The target is a HIRAN domain-containing protein from Actinomycetes, possibly a single domain of it. Its binding site spans helices, strands and loops, mixing charged side chains with aromatic ones. The binder is a nanobody, and both chains are numbered sequentially.

Target sequence: MGEANAYVRFQGTVRSPRGHFPGVFALVNNLAREGKLTAEQERFRRAGNDWYDAAYTDPSTVDPSVYDDRVNPGAVAWFKPTAVGLIARVGGYLEILAAHGVDCRLLRSADPGRVVYEDAHQVVVVPYERLAHLRL

Starting nanobody: QVQLQESGGGLVQAGGSLRLSCAASGSTSGLREVGWYRQAPGKQRELLASIDSGGETIYADSVKDRFTISRDNAKNTVYLQINSLKPEDTAVYYCNSARTNPDWFSRDYWGQGTQVTVSS

This is the structural model for those sequences.
């Protein structure tokens, strides 16, 4: 499996207070919640969020426990490599983060963790490092 | 699809207390985390406290000894008990609900806000 067949995730480099690295959308939404976005950036965020809400499924509407930290600790979603349209649209969010000095990394993995939800565009996984901690 | 309504604000003397409520209605399955924020005129909005579906809480250092967040899942309601109020606590208080891990972000939901005014 080459890099083109790997799952894709864009995430920050700083752990949230709840212990996981936030995804690109969470990072931009947090800037908005803090009132830091310009009017142009806020308009982009609203339009982009609406597009993503229409383009693919929120896993919690299918499985309400999918992101429950007691059931699936640290669960995070990864795009399937075939979700090219979803991946391509992240660019504008990355530009906002760069303008605010917020680091966000592109990760690729063929096996990012234990899959707890899957659809045509995504998997939700419990990261392997979180599974090792549960065995303690 | 989810509607949040704050209540419990008002005018109170310094040293007093209020209990704010954030009631959720509509398609409320999947609500994971509820946070309380406030915004005073001319200031940035700030997080005060949050509580997840399992009851784990986070507090801003500025309020951790005076404010308490709690939830009643049967009523789909989150409370913020705000004690020992000071004039600098005067602000509009908002609740927000979103997934705490929004990798596949769904829209945040905000209430309309409830005014808290603390007289000196």
């Amino acid at each position: 499996m080459g890099e083109a067949n790997a799952y894709v995730r864009f995430q920050g480099t700083v752990r949230s207070p709840r212990g996981h690295f936030p995804g690109v959308f969470a990072l931009v939404n947090n800037l908005a919640r803090e009132g830091k976005l310009t009017a142009e950036q806020e308009r982009f965020r609203r339009a982009g969020n609406d597009w993503y809400d229409a383009a693919y499924t929120d896993p919690s509407t299918v499985d309400p426990s999918v992101y429950d930290d007691r059931v699936n600790p640290g669960a995070v979603a990864w795009f399937k490599p075939t979700a090219v349209g979803l991946i391509a649209r992240v660019g504008g969010y990355l530009e906002i983060l760069a303008a605010h000095g917020v680091d966000c990394r592109l990760l690729r993995s063929a096996d990012p963790g234990r899959v707890v939800y899957e659809d045509a565009h995504q998997v939700v996984v419990v990261p392997y490092e979180r599974l090792a901690h549960l065995r303690l | 699809q989810v509607q949040l309504q704050e209540s419990g604000g008002g005018l109170v003397q310094a040293g007093g207390s209020l209990r704010l409520s954030c009631a959720a209605s509509g398609s409320t399955s999947g609500l994971r985390e509820v946070g309380w924020y406030r915004q005073a005129p001319g200031k940035q909005r700030e997080l005060l406290a949050s509580i997840d579906s399992g009851g784990e809480t986070i507090y801003a250092d500025s309020v951790k000894d005076r404010f308490t967040i709690s939830r009643d899942n049967a009523k789909n309601t989150v409370y913020l008990q705000i004690n020992s109020l000071k004039p600098e606590d005067t602000a509009v208080y908002y609740c927000n609900s979103a997934r705490t891990n929004p990798d596949w972000f769904s829209r945040d939901y905000w209430g309309q806000g409830t005014q808290v005014t603390v007289s000196s």

Every structure and outcome here is a model's prediction, untested by experiment.

At the start, the nanobody's CDR1 and CDR2 loops meet target Arg18, CDR3 reaches from target Arg9 to Phe25 and Tyr56, and the framework rests on target Arg33. Each variant mutates the incumbent, the best nanobody so far.

## Variant 1

Do p.Glu33Gln, p.Glu56Asp and p.Asn101Leu reduce the binder's affinity for the target?

Prediction: Yes, they reduce it. In the incumbent, Glu33 forms a salt bridge with target Arg18, the Glu56 backbone hydrogen-bonds to that arginine, and Asn101 lies against target Tyr67. The variant finds no reliable pose. Losing the Glu33 charge may matter, but the three effects cannot be separated.

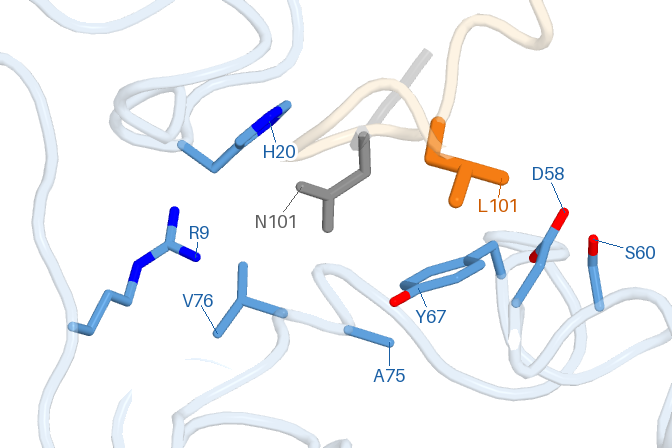
p.Asn101Leu near target His20, Tyr67 and Val76, with the old side chain gray, the new one orange and target residues blue. Dashes in these pictures mark polar contacts in a single prediction; the text counts only contacts that most of the models share.

## Variant 2

Is complex formation favoured or disfavoured by p.Asp52Gln, p.Glu56Trp and p.Trp104Gln?

Prediction: Disfavoured. Asp52 in CDR2 supplies another salt bridge to target Arg18, while Trp104 in CDR3 rests on target Tyr56, Ala77 and Phe79. Glutamine offers neither charge nor ring, and position 56 gains bulk beside the arginine. No dependable pose emerges.

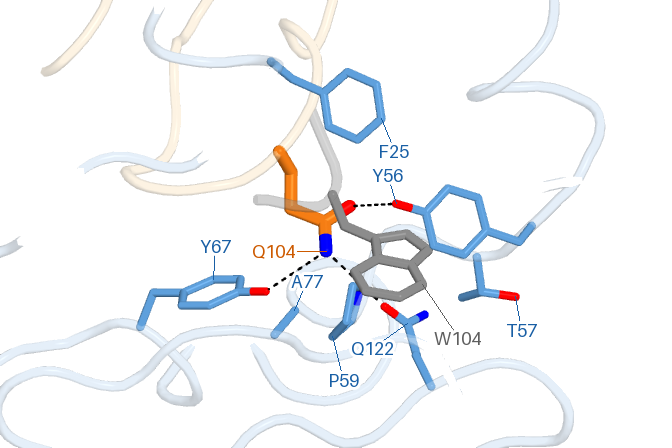
p.Trp104Gln with target Phe25, Tyr56 and Ala77.

## Variant 3

Where does the p.Asp108Thr variant land relative to the incumbent?

Prediction: Below it. Asp108 in CDR3 only grazes target Arg33, yet with threonine the model cannot place the binder confidently. So faint a contact explains little, though the negative charge may help.

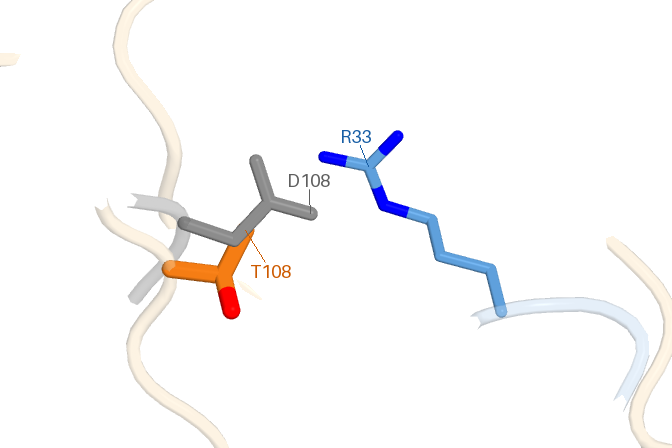
p.Asp108Thr with target Arg33.

## Variant 4

True or false: the variant with p.Ser50Gly, p.Ile51Met and p.Ile58Pro binds less tightly than the incumbent.

Prediction: True, it binds less tightly. In CDR2, Ser50 hydrogen-bonds to target Arg18, Ile51 brushes it, and Ile58 covers target Pro17 and Arg18. The variant's pose is uncertain, perhaps because glycine removes the hydroxyl and proline distorts the backbone.

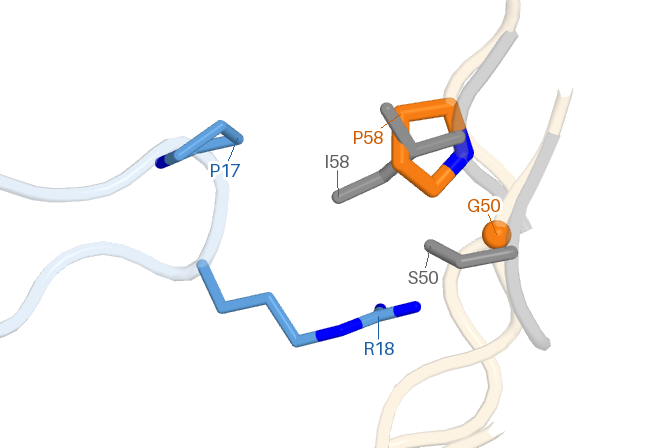
p.Ile58Pro and p.Ser50Gly, laid onto the earlier pose, with target Pro17 and Arg18.

## Variant 5

Does p.Gly54Tyr reduce affinity for the target?

Prediction: No, it raises it. Gly54 in CDR2 has no lasting contact, whereas tyrosine settles against target Asp68, probably filling unused space. Binder Arg99 also gains a salt bridge with target Asp58. This variant becomes the incumbent.

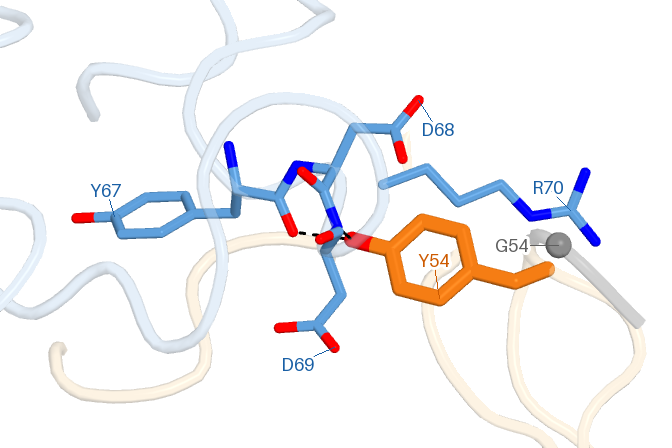
p.Gly54Tyr with target Tyr67, Asp68, Asp69 and Arg70.

## Variant 6

Do p.Leu31Ser, p.Glu56Asp and p.Trp104Tyr favour or disfavour the complex?

Prediction: They favour it. Ser31 in CDR1 makes a backbone hydrogen bond to target Ser60, where leucine had no stable partner. Asp56 keeps the backbone bond to target Arg18, though it sits near the like-charged target Asp68. Trp104, by now against target Asp53 and Asp58, gives way to a tyrosine against Ala26, Asn29 and Arg33.

Binder Tyr54 also reaches target Pro64 and Tyr67, and binder Arg99 pairs with target Asp53. All three mutations carry forward and share the credit.

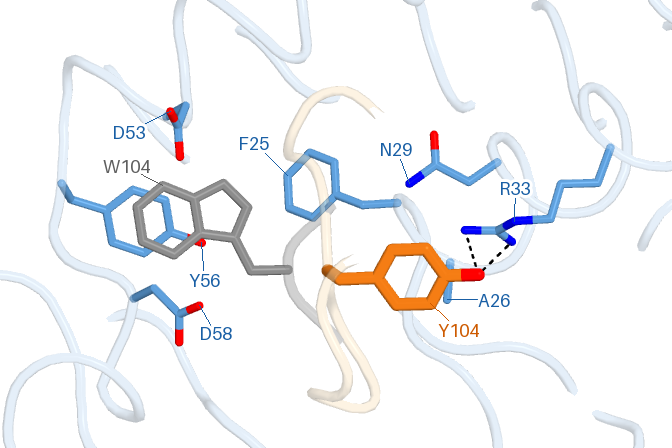
p.Trp104Tyr with target Ala26, Asn29, Arg33, Asp53 and Asp58.

## Variant 7

Where do p.Glu33Thr, p.Ile58Trp and p.Pro102Val leave the binder relative to the incumbent?

Prediction: Far below it. The pose shifts, and positions 33 and 58 leave target Arg18 for target Arg33 and Glu34, respectively. Val102 keeps proline's contact with target Tyr67 but loses Val76 and the backbone bond to Gly23. Binder Ser50 also releases Arg18, suggesting that the cluster around this arginine sets the orientation.

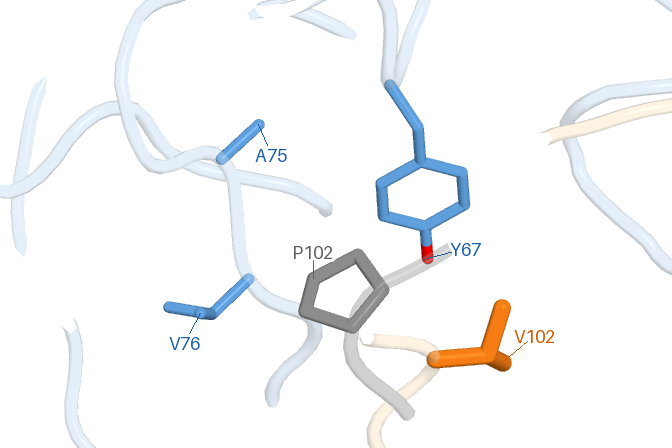
p.Pro102Val with target Tyr67, Ala75 and Val76.

## Variant 8

True or false: p.Asp52Gln, p.Tyr104Thr and p.Phe105Ile together loosen binding.

Prediction: True. Gln52 still touches target Arg18, but without a salt bridge. Thr104 gives up tyrosine's contacts and merely skims target Tyr56. Phe105 lies among target Phe25, Tyr52, Asp53 and Tyr56, of which isoleucine retains only Phe25. Lost charge and lost aromatic surface could both contribute.

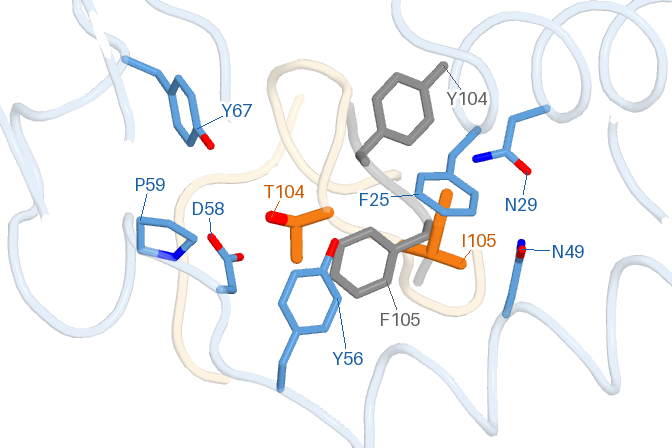
p.Phe105Ile and p.Tyr104Thr with target Phe25, Asn29, Asn49 and Tyr56.

## Variant 9

Do p.Glu33Asp, p.Ile51Pro and p.Arg99Phe reduce affinity?

Prediction: Yes, greatly. No trustworthy pose remains. Phenylalanine cannot replace the salt bridges from binder Arg99 to target Asp53 and Asp58. The shorter Asp33 may struggle to reach target Arg18, and proline may disturb CDR2, where Ile51 has only marginal contact.

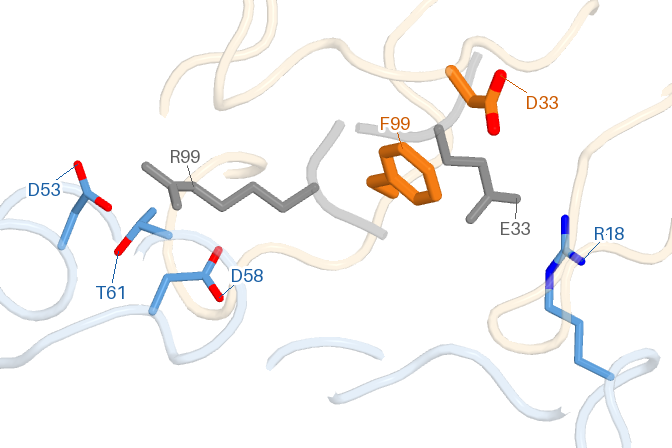
p.Arg99Phe and p.Glu33Asp, laid onto the earlier pose, with target Arg18, Asp53 and Asp58.

## Variant 10

Is complex formation favoured or disfavoured by p.Arg107Pro?

Prediction: Favoured. Arg107 in CDR3 forms a salt bridge with target Asp50, while proline only brushes Asp50 and Asp53. The contacts do not explain the gain; proline may stiffen the loop in a useful shape. Pro107 joins the incumbent.

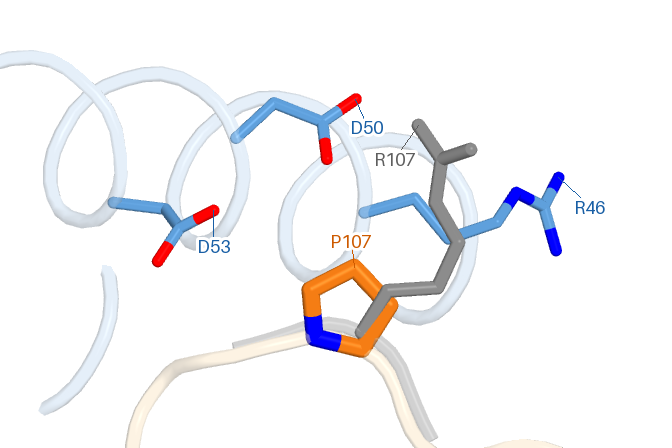
p.Arg107Pro with target Arg46, Asp50 and Asp53.

## Variant 11

Where does the p.Tyr104Val variant land relative to the incumbent?

Prediction: Below it. Tyr104 rests on target Ala26, Asn29 and Arg33, with backbone hydrogen bonds to the first two. Valine keeps only the bond to Asn29, so it is probably too small to cover this helical surface.

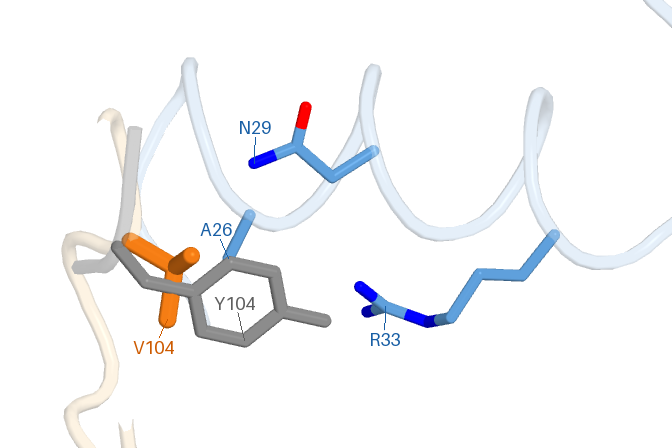
p.Tyr104Val with target Ala26, Asn29 and Arg33.

## Variant 12

True or false: the variant with p.Ser29Asn, p.Glu33Gln and p.Arg99Asn binds less tightly than the incumbent.

Prediction: True, binding weakens. Position 29 in CDR1 hardly meets target Thr61 either way. Gln33 trades its salt bridge with target Arg18 for a hydrogen bond, and Asn99 trades those with target Asp53 and Asp58 for a hydrogen bond to Asp58. Neutral amides seem poor substitutes for these charges.

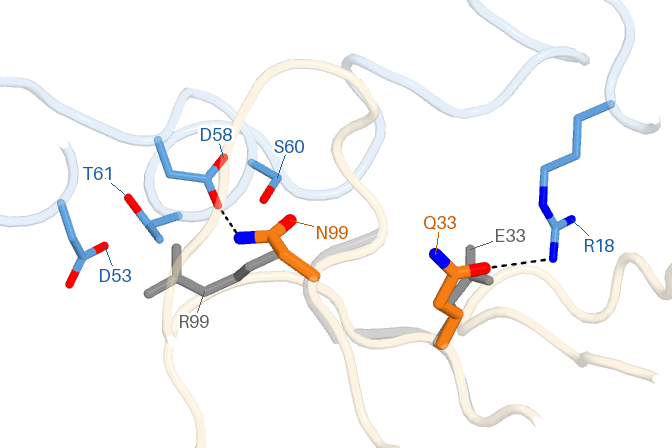
p.Arg99Asn and p.Glu33Gln with target Arg18, Asp53 and Asp58.

## Variant 13

Do p.Ser29Gly, p.Val34Thr and p.Ser106Gly reduce affinity?

Prediction: No, they raise it. Position 29 still only grazes target Thr61, position 34 remains without a steady partner, and Gly106 loses serine's hydrogen bond to target Asp53. However, binder Pro107 now presses against Asp53, and binder Asp108 gains a salt bridge with target Arg45. CDR3 may settle more closely, though no single mutation can be credited. All three are kept.

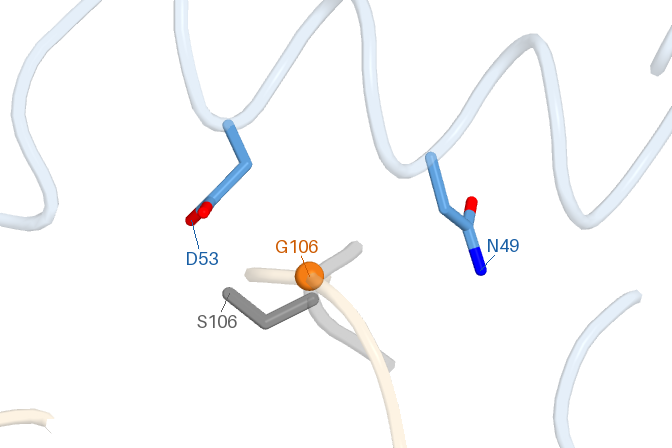
p.Ser106Gly with target Asn49 and Asp53.

## Variant 14

Does p.Asp56Tyr favour or disfavour the complex?

Prediction: Neither; formation is about the same. Tyrosine leans on target Arg18 in place of aspartate's backbone hydrogen bond, and binder Arg45 and Tyr54 pick up hydrogen bonds elsewhere. Gains and losses may cancel. The incumbent keeps Asp56.

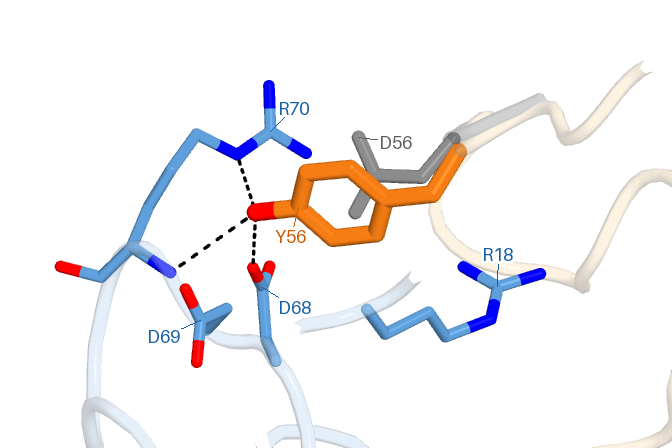
p.Asp56Tyr with target Arg18, Asp68 and Arg70.

## Variant 15

Where does the variant with p.Ser31Ile, p.Asn101Pro and p.Tyr104Pro land relative to the incumbent?

Prediction: Far below it. Ile31 loses the backbone bond to target Ser60, and Pro101 scarcely reaches target Tyr67, against which asparagine rests. Position 104 leaves target Tyr56, its current partner, for Ala26 and Asn29. Added prolines on both sides of binder Pro102 may overconstrain CDR3.

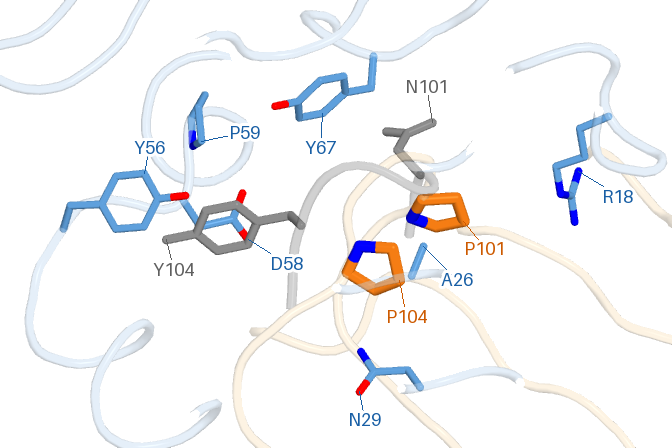
p.Tyr104Pro and p.Asn101Pro with target Ala26, Asn29, Tyr56 and Tyr67.

## Variant 16

True or false: the p.Asp108Ser variant binds less tightly than the incumbent.

Prediction: True, it binds less tightly. Asp108 forms a salt bridge with target Arg45, which serine hardly touches. Together with the earlier threonine result, this suggests that the position needs negative charge.

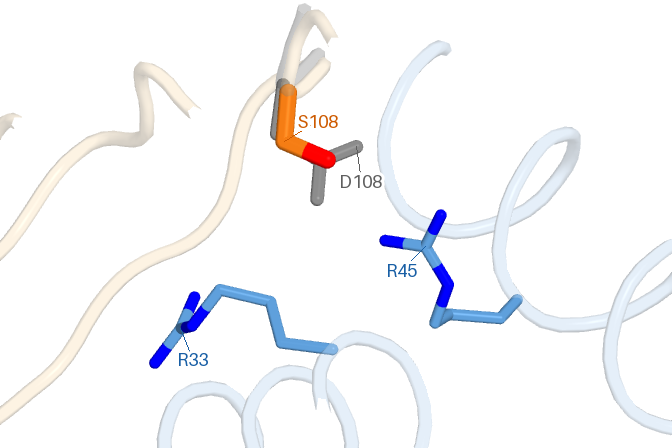
p.Asp108Ser with target Arg33 and Arg45.

## What this target wants

The best design is variant 13, carrying p.Ser29Gly, p.Leu31Ser, p.Val34Thr, p.Gly54Tyr, p.Glu56Asp, p.Trp104Tyr, p.Ser106Gly and p.Arg107Pro. It is predicted to be far better than the start, with moderate confidence in its interface.

Final nanobody: QVQLQESGGGLVQAGGSLRLSCAASGSTGGSRETGWYRQAPGKQRELLASIDSYGDTIYADSVKDRFTISRDNAKNTVYLQINSLKPEDTAVYYCNSARTNPDYFGPDYWGQGTQVTVSS

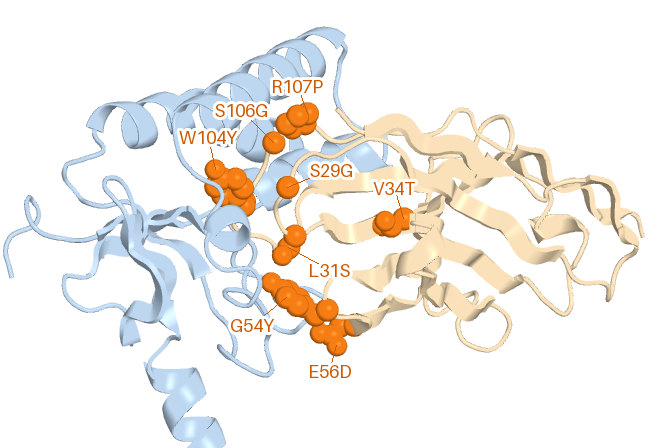
The final complex, with the target pale blue, the binder pale orange and side chains that differ from the start as orange spheres.

The predictions favour matched charges: binder Glu33 and Asp52 at target Arg18, supported by Ser50 and Ile58; binder Arg99 between target Asp53 and Asp58; and binder Asp108 at target Arg45. Binder Asp103 pairs with target Arg9 but is never varied.

They also favour aromatic rings, with binder Tyr54 against target Tyr67 and Asp68, Phe105 among the target's aromatics, and Tyr104 nearby, although its modelled partners shift. Proline suits binder position 107, and position 56 accepts aspartate or tyrosine.

They argue against neutralising those charges, shrinking the rings, or placing proline at binder positions 51, 58, 101 or 104. The advice on positions 54, 104, 107 and 108 has support from single mutations; the other preferences rest on combined changes and are less certain.